Editing a minibinder against a spore coat protein U domain

The target, a spore coat protein U domain-containing protein from Gammaproteobacteria: MKRLGILKKISLLLCGCWVCVPTQACTIGSVSESLLQISAQYRSQTATSFNVHCDRGYSIQFSSRNLRDKHGSSFVSNGTHRLRTSMSIMGAKNNLWNTPIEGQTSASGHKYSVAVQLDEQPSLTTPAGRYTDELYVNLLF

The starting 66-residue minibinder: NHKRIRIRVRAQYLTAEQLRRMIRYAIRELRSGKLSKKERKEMEKLLPKLYYLLKRAEEEEEEEEQ

A model of the two together, with the target as the first chain:
Amino acid sequence: MKRLGILKKISLLLCGCWVCVPTQACTIGSVSESLLQISAQYRSQTATSFNVHCDRGYSIQFSSRNLRDKHGSSFVSNGTHRLRTSMSIMGAKNNLWNTPIEGQTSASGHKYSVAVQLDEQPSLTTPAGRYTDELYVNLLF
Amino acid sequence: NHKRIRIRVRAQYLTAEQLRRMIRYAIRELRSGKLSKKERKEMEKLLPKLYYLLKRAEEEEEEEEQ
């Protein structure tokens, strides 16, 4: 015959051990901006940030749809037309793209920021319209 | 284990303000008397397109959430 008090004591003991040795997955907090709007002018820049909560080792990888090299050269596109961009990672060991980087561990949260800058001045021969790119951030742990 | 986020990047070329400046410039050039016959003809063809684009840009900017 099982007694409710015995089950509660066993459950409390197991819960206590679990709570004292926390098991946490790595998480990404909300990004400050999920859409980066930049002015179509040379050297116009905007940035977004996010926090990573992870109390263990992890890798972080930054990439983009239109990435041109491993150092953050990209472009925004409108059909076949392109406007060059440069991207920078802050909070990581280096500005290395499409390559896993050793992540900064922090249970309380480590901030990463990504800045995107237009490296081109559009002219009257540049087609009007909407130019786009996409950034991807991946955690592996 | 694996987590992923996506961030979109957007640049809009030719805003309403940019188009107003272009129209003002085009009108000034047409009134100056300094354009060749060919330049005048090209500017006169361009101006209606700029006004059309301006109307579209103003409508889009009024509809945006920011």

The site ran between two target strands, one spanning Tyr131 to Phe141 and the other including Leu36 and Ile38, and ended at the target's loop from Pro122 to Ala128. The binder laid its first strand along this groove, and two helices followed in its chain. Every structure and binding outcome here was computed, not measured.

Each step was compared with the parent, the leading design at that point. Edited residues belong to the binder, and the residues they touch belong to the target.

1. The first step was His2Phe+Ile7Gln+Leu14Ile. In the binder's strand, His2 grazed the target's Asn138 to Phe141, and Ile7 lay against Leu36, Thr48 and Leu135. Leu14, in the following loop, touched Ala128. The variant ranked far worse and was dropped. It had no reliable modelled placement. A polar glutamine between two leucines was a plausible cause, though the edits were not tested separately.

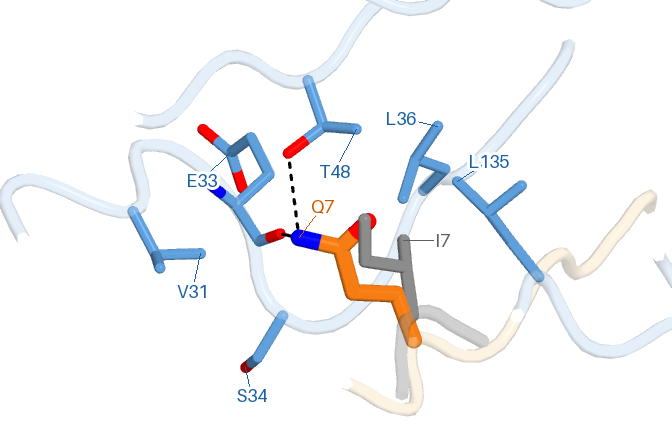
Ile7Gln near the target's Leu36, Thr48 and Leu135, with the old side chain gray, the new one orange and target residues blue. These views use one predicted model apiece and draw its polar contacts as dashes; the text follows the consensus of the predictions, so the two can differ.

2. Next came Ala11Leu+Leu53Gln. Ala11's small side chain touched only Ile38, and Leu53, in the second helix, had no lasting contact. Predicted binding was improved, and this became the parent. Leu11 now also reached Ala40, Val76, Leu83, Leu118 and Tyr131, apparently filling a hydrophobic pocket. Gln53 hydrogen-bonded to the backbone of Thr126 and Ala128, which a leucine side chain cannot do. Either edit, or both, could have supplied the gain.

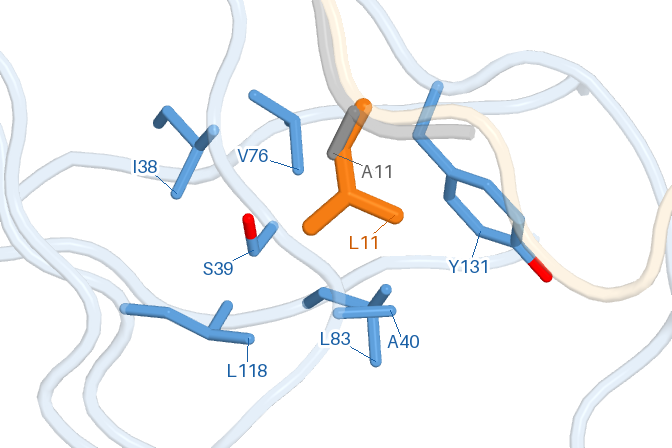
Ala11Leu among the target's Ile38, Ala40, Val76, Leu83, Leu118 and Tyr131.

3. Arg8Gln changed a strand residue whose backbone bonded to Ser34 and Leu36. This single edit was computed to be highly unfavorable, so the parent stayed. The variant could not be placed with confidence. Glutamine can make the same backbone bonds, so the contacts did not explain the loss.

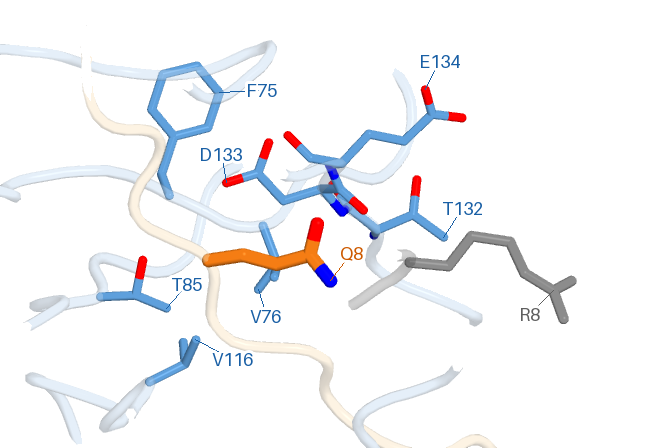
Arg8Gln, with the variant overlaid on the parent's pose, near the target's Thr132, Asp133 and Glu134.

4. Val9Leu enlarged a strand residue that sat against Ile38, Val116, Asp133 and Leu135. Predicted binding was essentially unchanged, and valine was kept. Leucine touched Leu36, Val116 and Asp133 and retained the backbone bond to Asp133, seemingly trading one set of hydrophobic contacts for another.

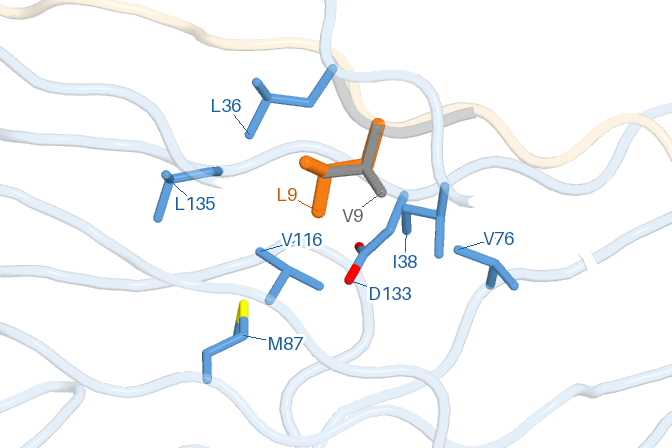
Val9Leu beside the target's Leu36, Ile38, Val116, Asp133 and Leu135.

5. This step combined Lys3Glu+Glu60Asp+Glu63Gln. Lys3 touched Gln24, Leu139 and Phe141. In the second helix, Glu60 touched Gly129 and hydrogen-bonded to Asn78 and the Arg130 backbone, while Glu63 made no regular contact. The combination ranked better and was carried forward. Glu3 lay against Thr27, Ile28 and Leu139, Asp60 kept only the Gly129 contact, and Gln63 stayed clear of the target. These contacts offered no obvious reason for the gain.

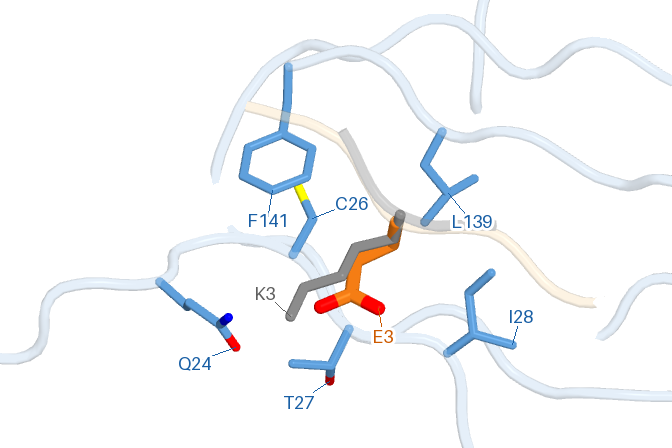
Lys3Glu near the target's Gln24, Thr27, Ile28, Leu139 and Phe141.

6. In Glu3Ile+Leu19Tyr, Glu3 started against Thr27, Ile28 and Leu139, and Leu19, in the first helix, just brushed Ala128. The pair was predicted to diminish binding and was discarded. Ile3 exchanged Thr27 for Phe141, and Tyr19 settled against Ala128. The binder's Gln53 lost its backbone bonds to Leu124 and Thr126, so the bulky tyrosine may have disturbed the fit at the target's loop.

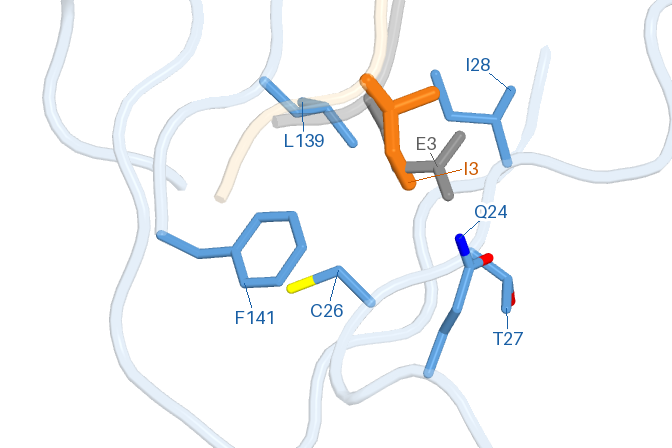
Glu3Ile near the target's Thr27, Ile28, Leu139 and Phe141.

7. Lys49Ile+Arg56Lys altered the second helix, where Lys49 had no persistent contact and Arg56 rested on Pro127. The step was computed to be favorable and gave a new parent. Ile49 met Leu124, whereas Lys56 only skimmed Ala128. The binder's Tyr13 also picked up Pro127. Hydrophobic cover for Leu124 was a reasonable explanation, although neither edit was isolated.

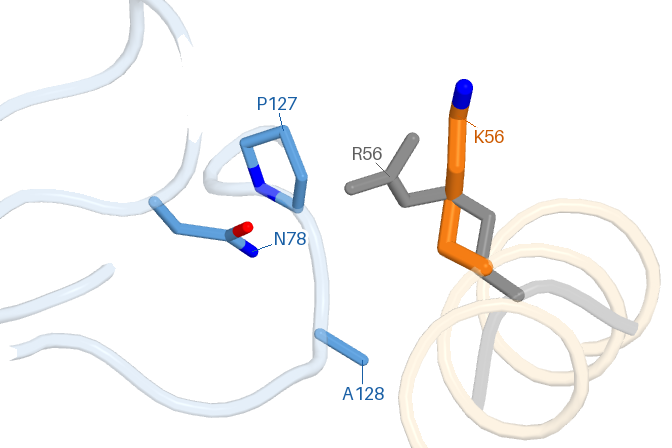
Arg56Lys near the target's Asn78, Pro127 and Ala128.

8. Gln53Val+Lys56Met changed the same helix. Gln53 hydrogen-bonded to the backbone of Leu124, Thr126 and Ala128, and Lys56 lightly touched Ala128. Predicted binding was sharply reduced, and both edits were dropped. Val53 hardly reached Ala128, and Met56 had no stable contact. Valine has no polar group to offer the loop's backbone, which probably accounted for much of the loss.

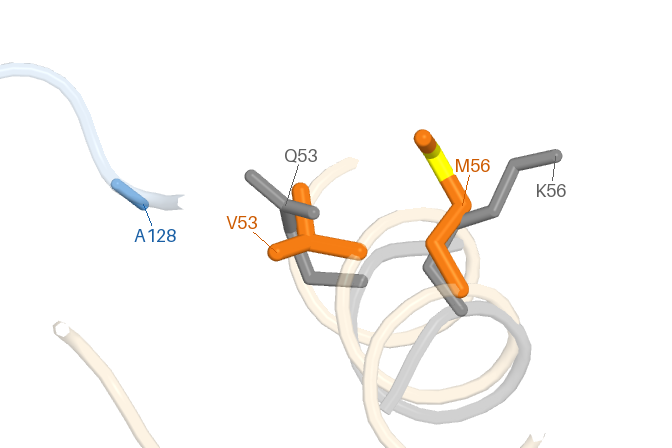
Gln53Val+Lys56Met near the target's Ala128, with the old binder overlaid on the new pose.

9. Glu3Lys restored the starting residue. In this parent, Glu3 touched Thr27 and Ile28 and hydrogen-bonded to Gln24 and the Ile28 backbone. The variant ranked about the same, and glutamate remained. Lys3 gave up those bonds but touched Ile28, Leu139 and Phe141, keeping the backbone pairing with Leu139. Either charge seemed acceptable here, which cautioned against crediting step 5 to Lys3Glu.

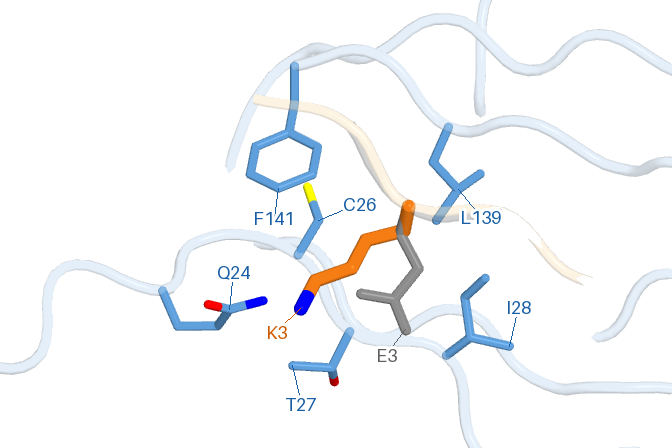
Glu3Lys near the target's Gln24, Thr27, Ile28, Leu139 and Phe141.

10. Glu64Lys reversed the charge of a second-helix residue that formed a salt bridge with Arg130. The edit was computed to be roughly neutral and was not adopted. Lys64 still touched Arg130, without the bridge. That ion pair evidently contributed little, perhaps because water competes well for charges near the end of a helix.

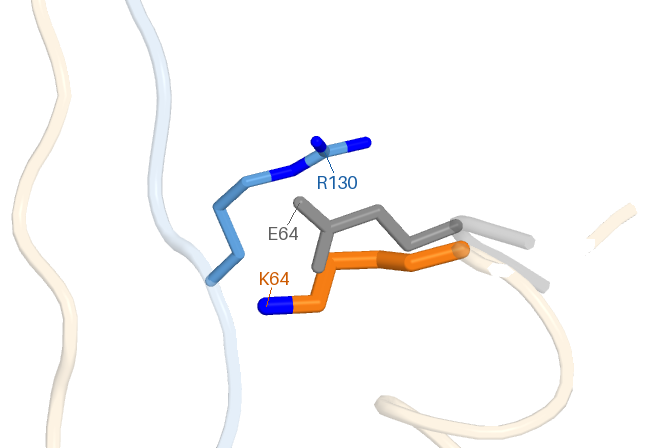
Glu64Lys beside the target's Arg130.

11. Val9Leu+Tyr13Asp edited two strand positions. Val9 touched Leu36, Ile38, Val116, Asp133 and Leu135. Tyr13 nestled among Pro122, Thr126, Pro127 and Tyr131 and hydrogen-bonded to the Ser123 backbone. The variant ranked far worse, leaving the parent in place. No dependable complex emerged. Since Val9Leu alone had been tolerated in an earlier parent, suspicion fell on the small, charged aspartate replacing an aromatic ring.

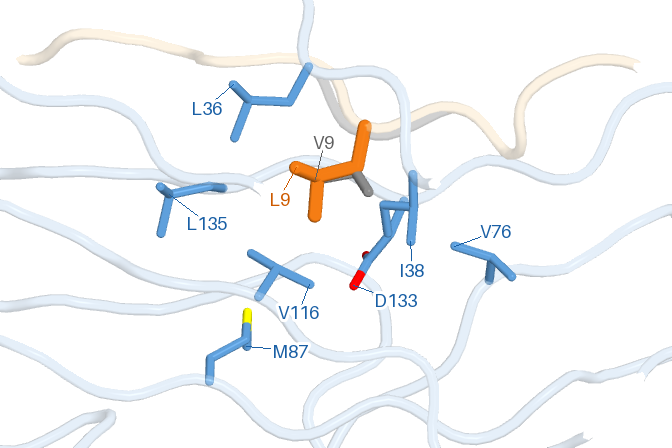
Val9Leu among the target's Leu36, Ile38, Val116, Asp133 and Leu135.

12. With Leu14Arg+Gln53Leu, the outgoing residues were Leu14, against Ala128, and Gln53, bonded to the backbone of Leu124, Thr126 and Ala128. The pair was predicted to diminish binding greatly and was set aside. Arg14 kept the Ala128 contact, but Leu53 merely grazed Leu124. As in step 8, a nonpolar residue at 53 forfeited the hydrogen bonds. That was the likelier cause, though both steps included another edit.

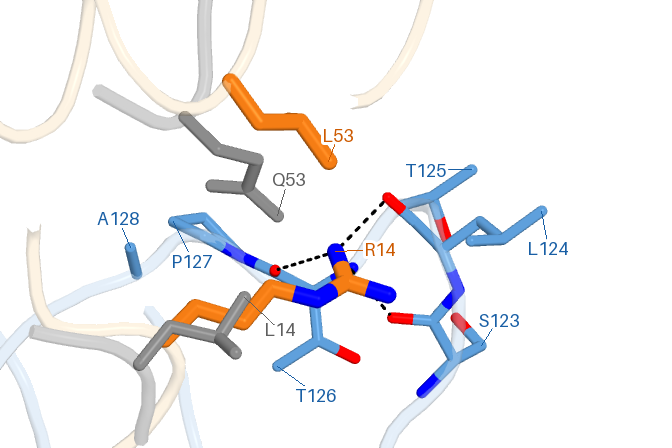
Leu14Arg+Gln53Leu along the target's loop from Ser123 to Ala128.

13. Leu14Tyr changed that same loop residue on its own, again starting from leucine against Ala128. It was predicted to boost binding and entered the parent. Tyr14 only brushed Ala128 and Gly129, while the binder's Tyr13 gained a contact with Ala40. The benefit may have come from seating that neighbor better, since Tyr14's own contacts did not account for it.

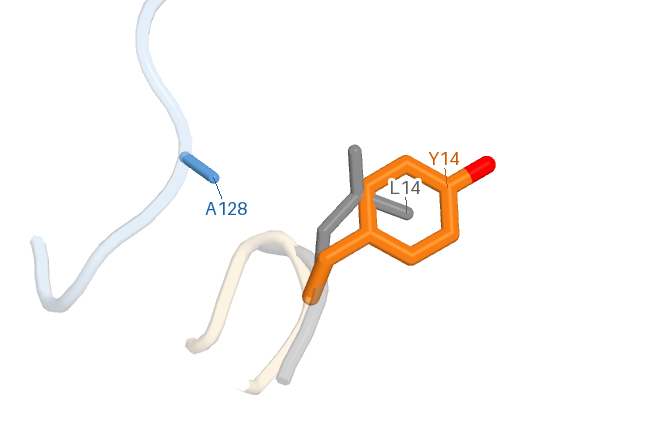
Leu14Tyr beside the target's Ala128.

14. Then came Ile5Glu+Lys56Tyr. Ile5, in the strand, lay against Ile28, Val31, Phe50 and Val137, and Lys56 touched Pro127. Predicted binding was about unchanged, so the parent stood. Glu5 kept Ile28, Val31 and its backbone bond to Val137 but lost Phe50, while Tyr56 covered Pro127 and Ala128. A loss at one position might have offset a gain at the other, or both might have been tolerant.

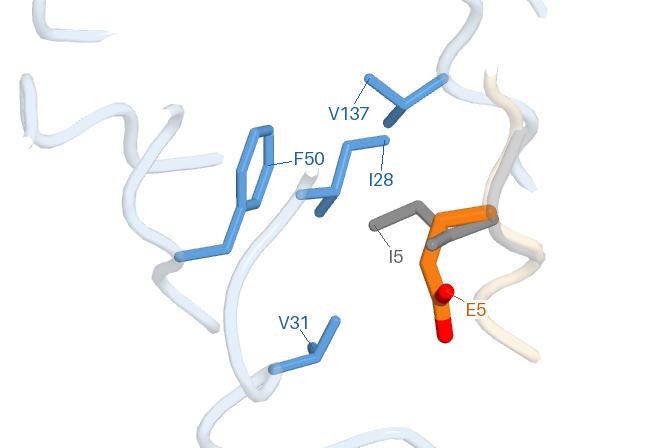
Ile5Glu near the target's Ile28, Val31, Phe50 and Val137.

15. Tyr13Leu replaced the ring that touched Ala40, Pro122, Thr126, Pro127 and Tyr131, and the hydroxyl that bonded to the Ser123 backbone. The variant ranked far worse, and tyrosine stayed. Leu13 retained Pro122, Thr126, Tyr131 and the backbone pairing with Gly129, but lost Ala40, Pro127 and the Ser123 bond. Hydrophobicity alone was apparently insufficient. Together with step 11, this suggested a need for tyrosine's reach, its hydroxyl or both.

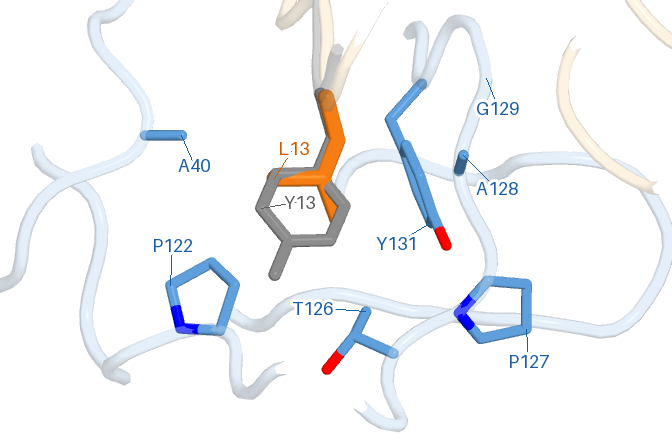
Tyr13Leu among the target's Ala40, Pro122, Thr126, Pro127 and Tyr131.

16. Glu65Asp shortened a residue at the end of the second helix that had no sustained target contact. Predicted binding was effectively unchanged, and the edit was not kept. Asp65 also stayed off the target, so a change that preserved the charge presumably had little to affect.

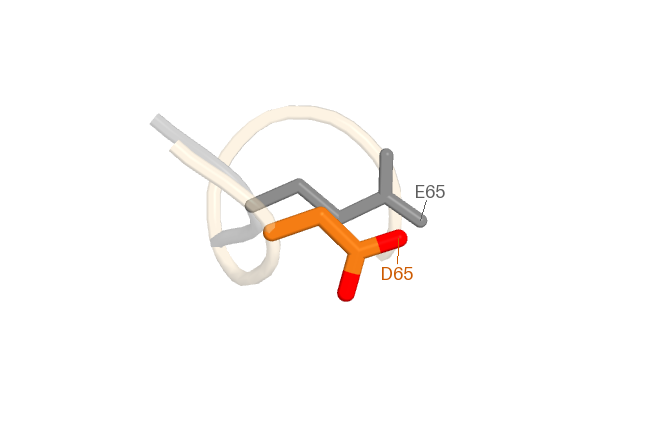
Glu65Asp, with no target residue close enough to be drawn.

The best design overall came from step 13 and carried Lys3Glu+Ala11Leu+Leu14Tyr+Lys49Ile+Leu53Gln+Arg56Lys+Glu60Asp+Glu63Gln. It ranked far better than the start, and its interface was predicted with confidence.

Its sequence: NHERIRIRVRLQYYTAEQLRRMIRYAIRELRSGKLSKKERKEMEKLLPILYYQLKKAEEDEEQEEQ

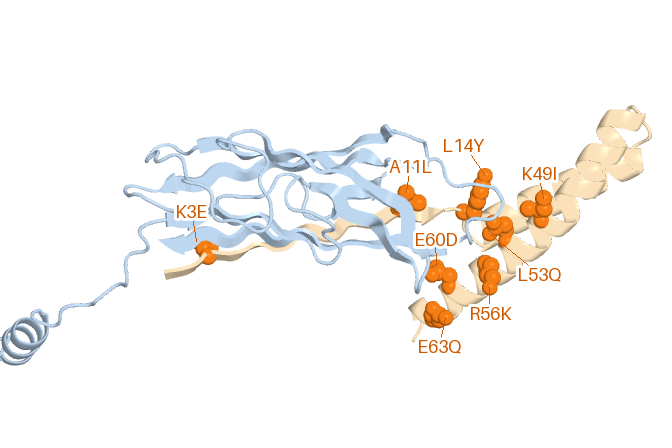
The final complex, with the target pale blue, the binder pale orange and side chains that differ from the start as orange spheres.

For this target, the predictions favored a binder strand that paired through its backbone along the groove and turned hydrophobic side chains into it. That meant isoleucine at binder position 7, valine or leucine at 9, and leucine at 11 in the pocket around the target's Val76, Leu83 and Leu118. The evidence at 7 and 11 came only from combined edits. Single edits supported tyrosine at 13, against the target's Pro122 to Pro127 loop, as well as tyrosine at 14 and, for unexplained reasons, arginine at 8.

From the second helix, the favored designs offered Gln53 to hydrogen-bond with that loop's backbone and Ile49 to cover the target's Leu124. Charge seemed to matter little at binder positions 3 and 64. The predictions argued against leucine or aspartate at 13 and glutamine at 8 and, less directly, against a nonpolar residue at 53, a polar one at 7 or a bulky ring at 19.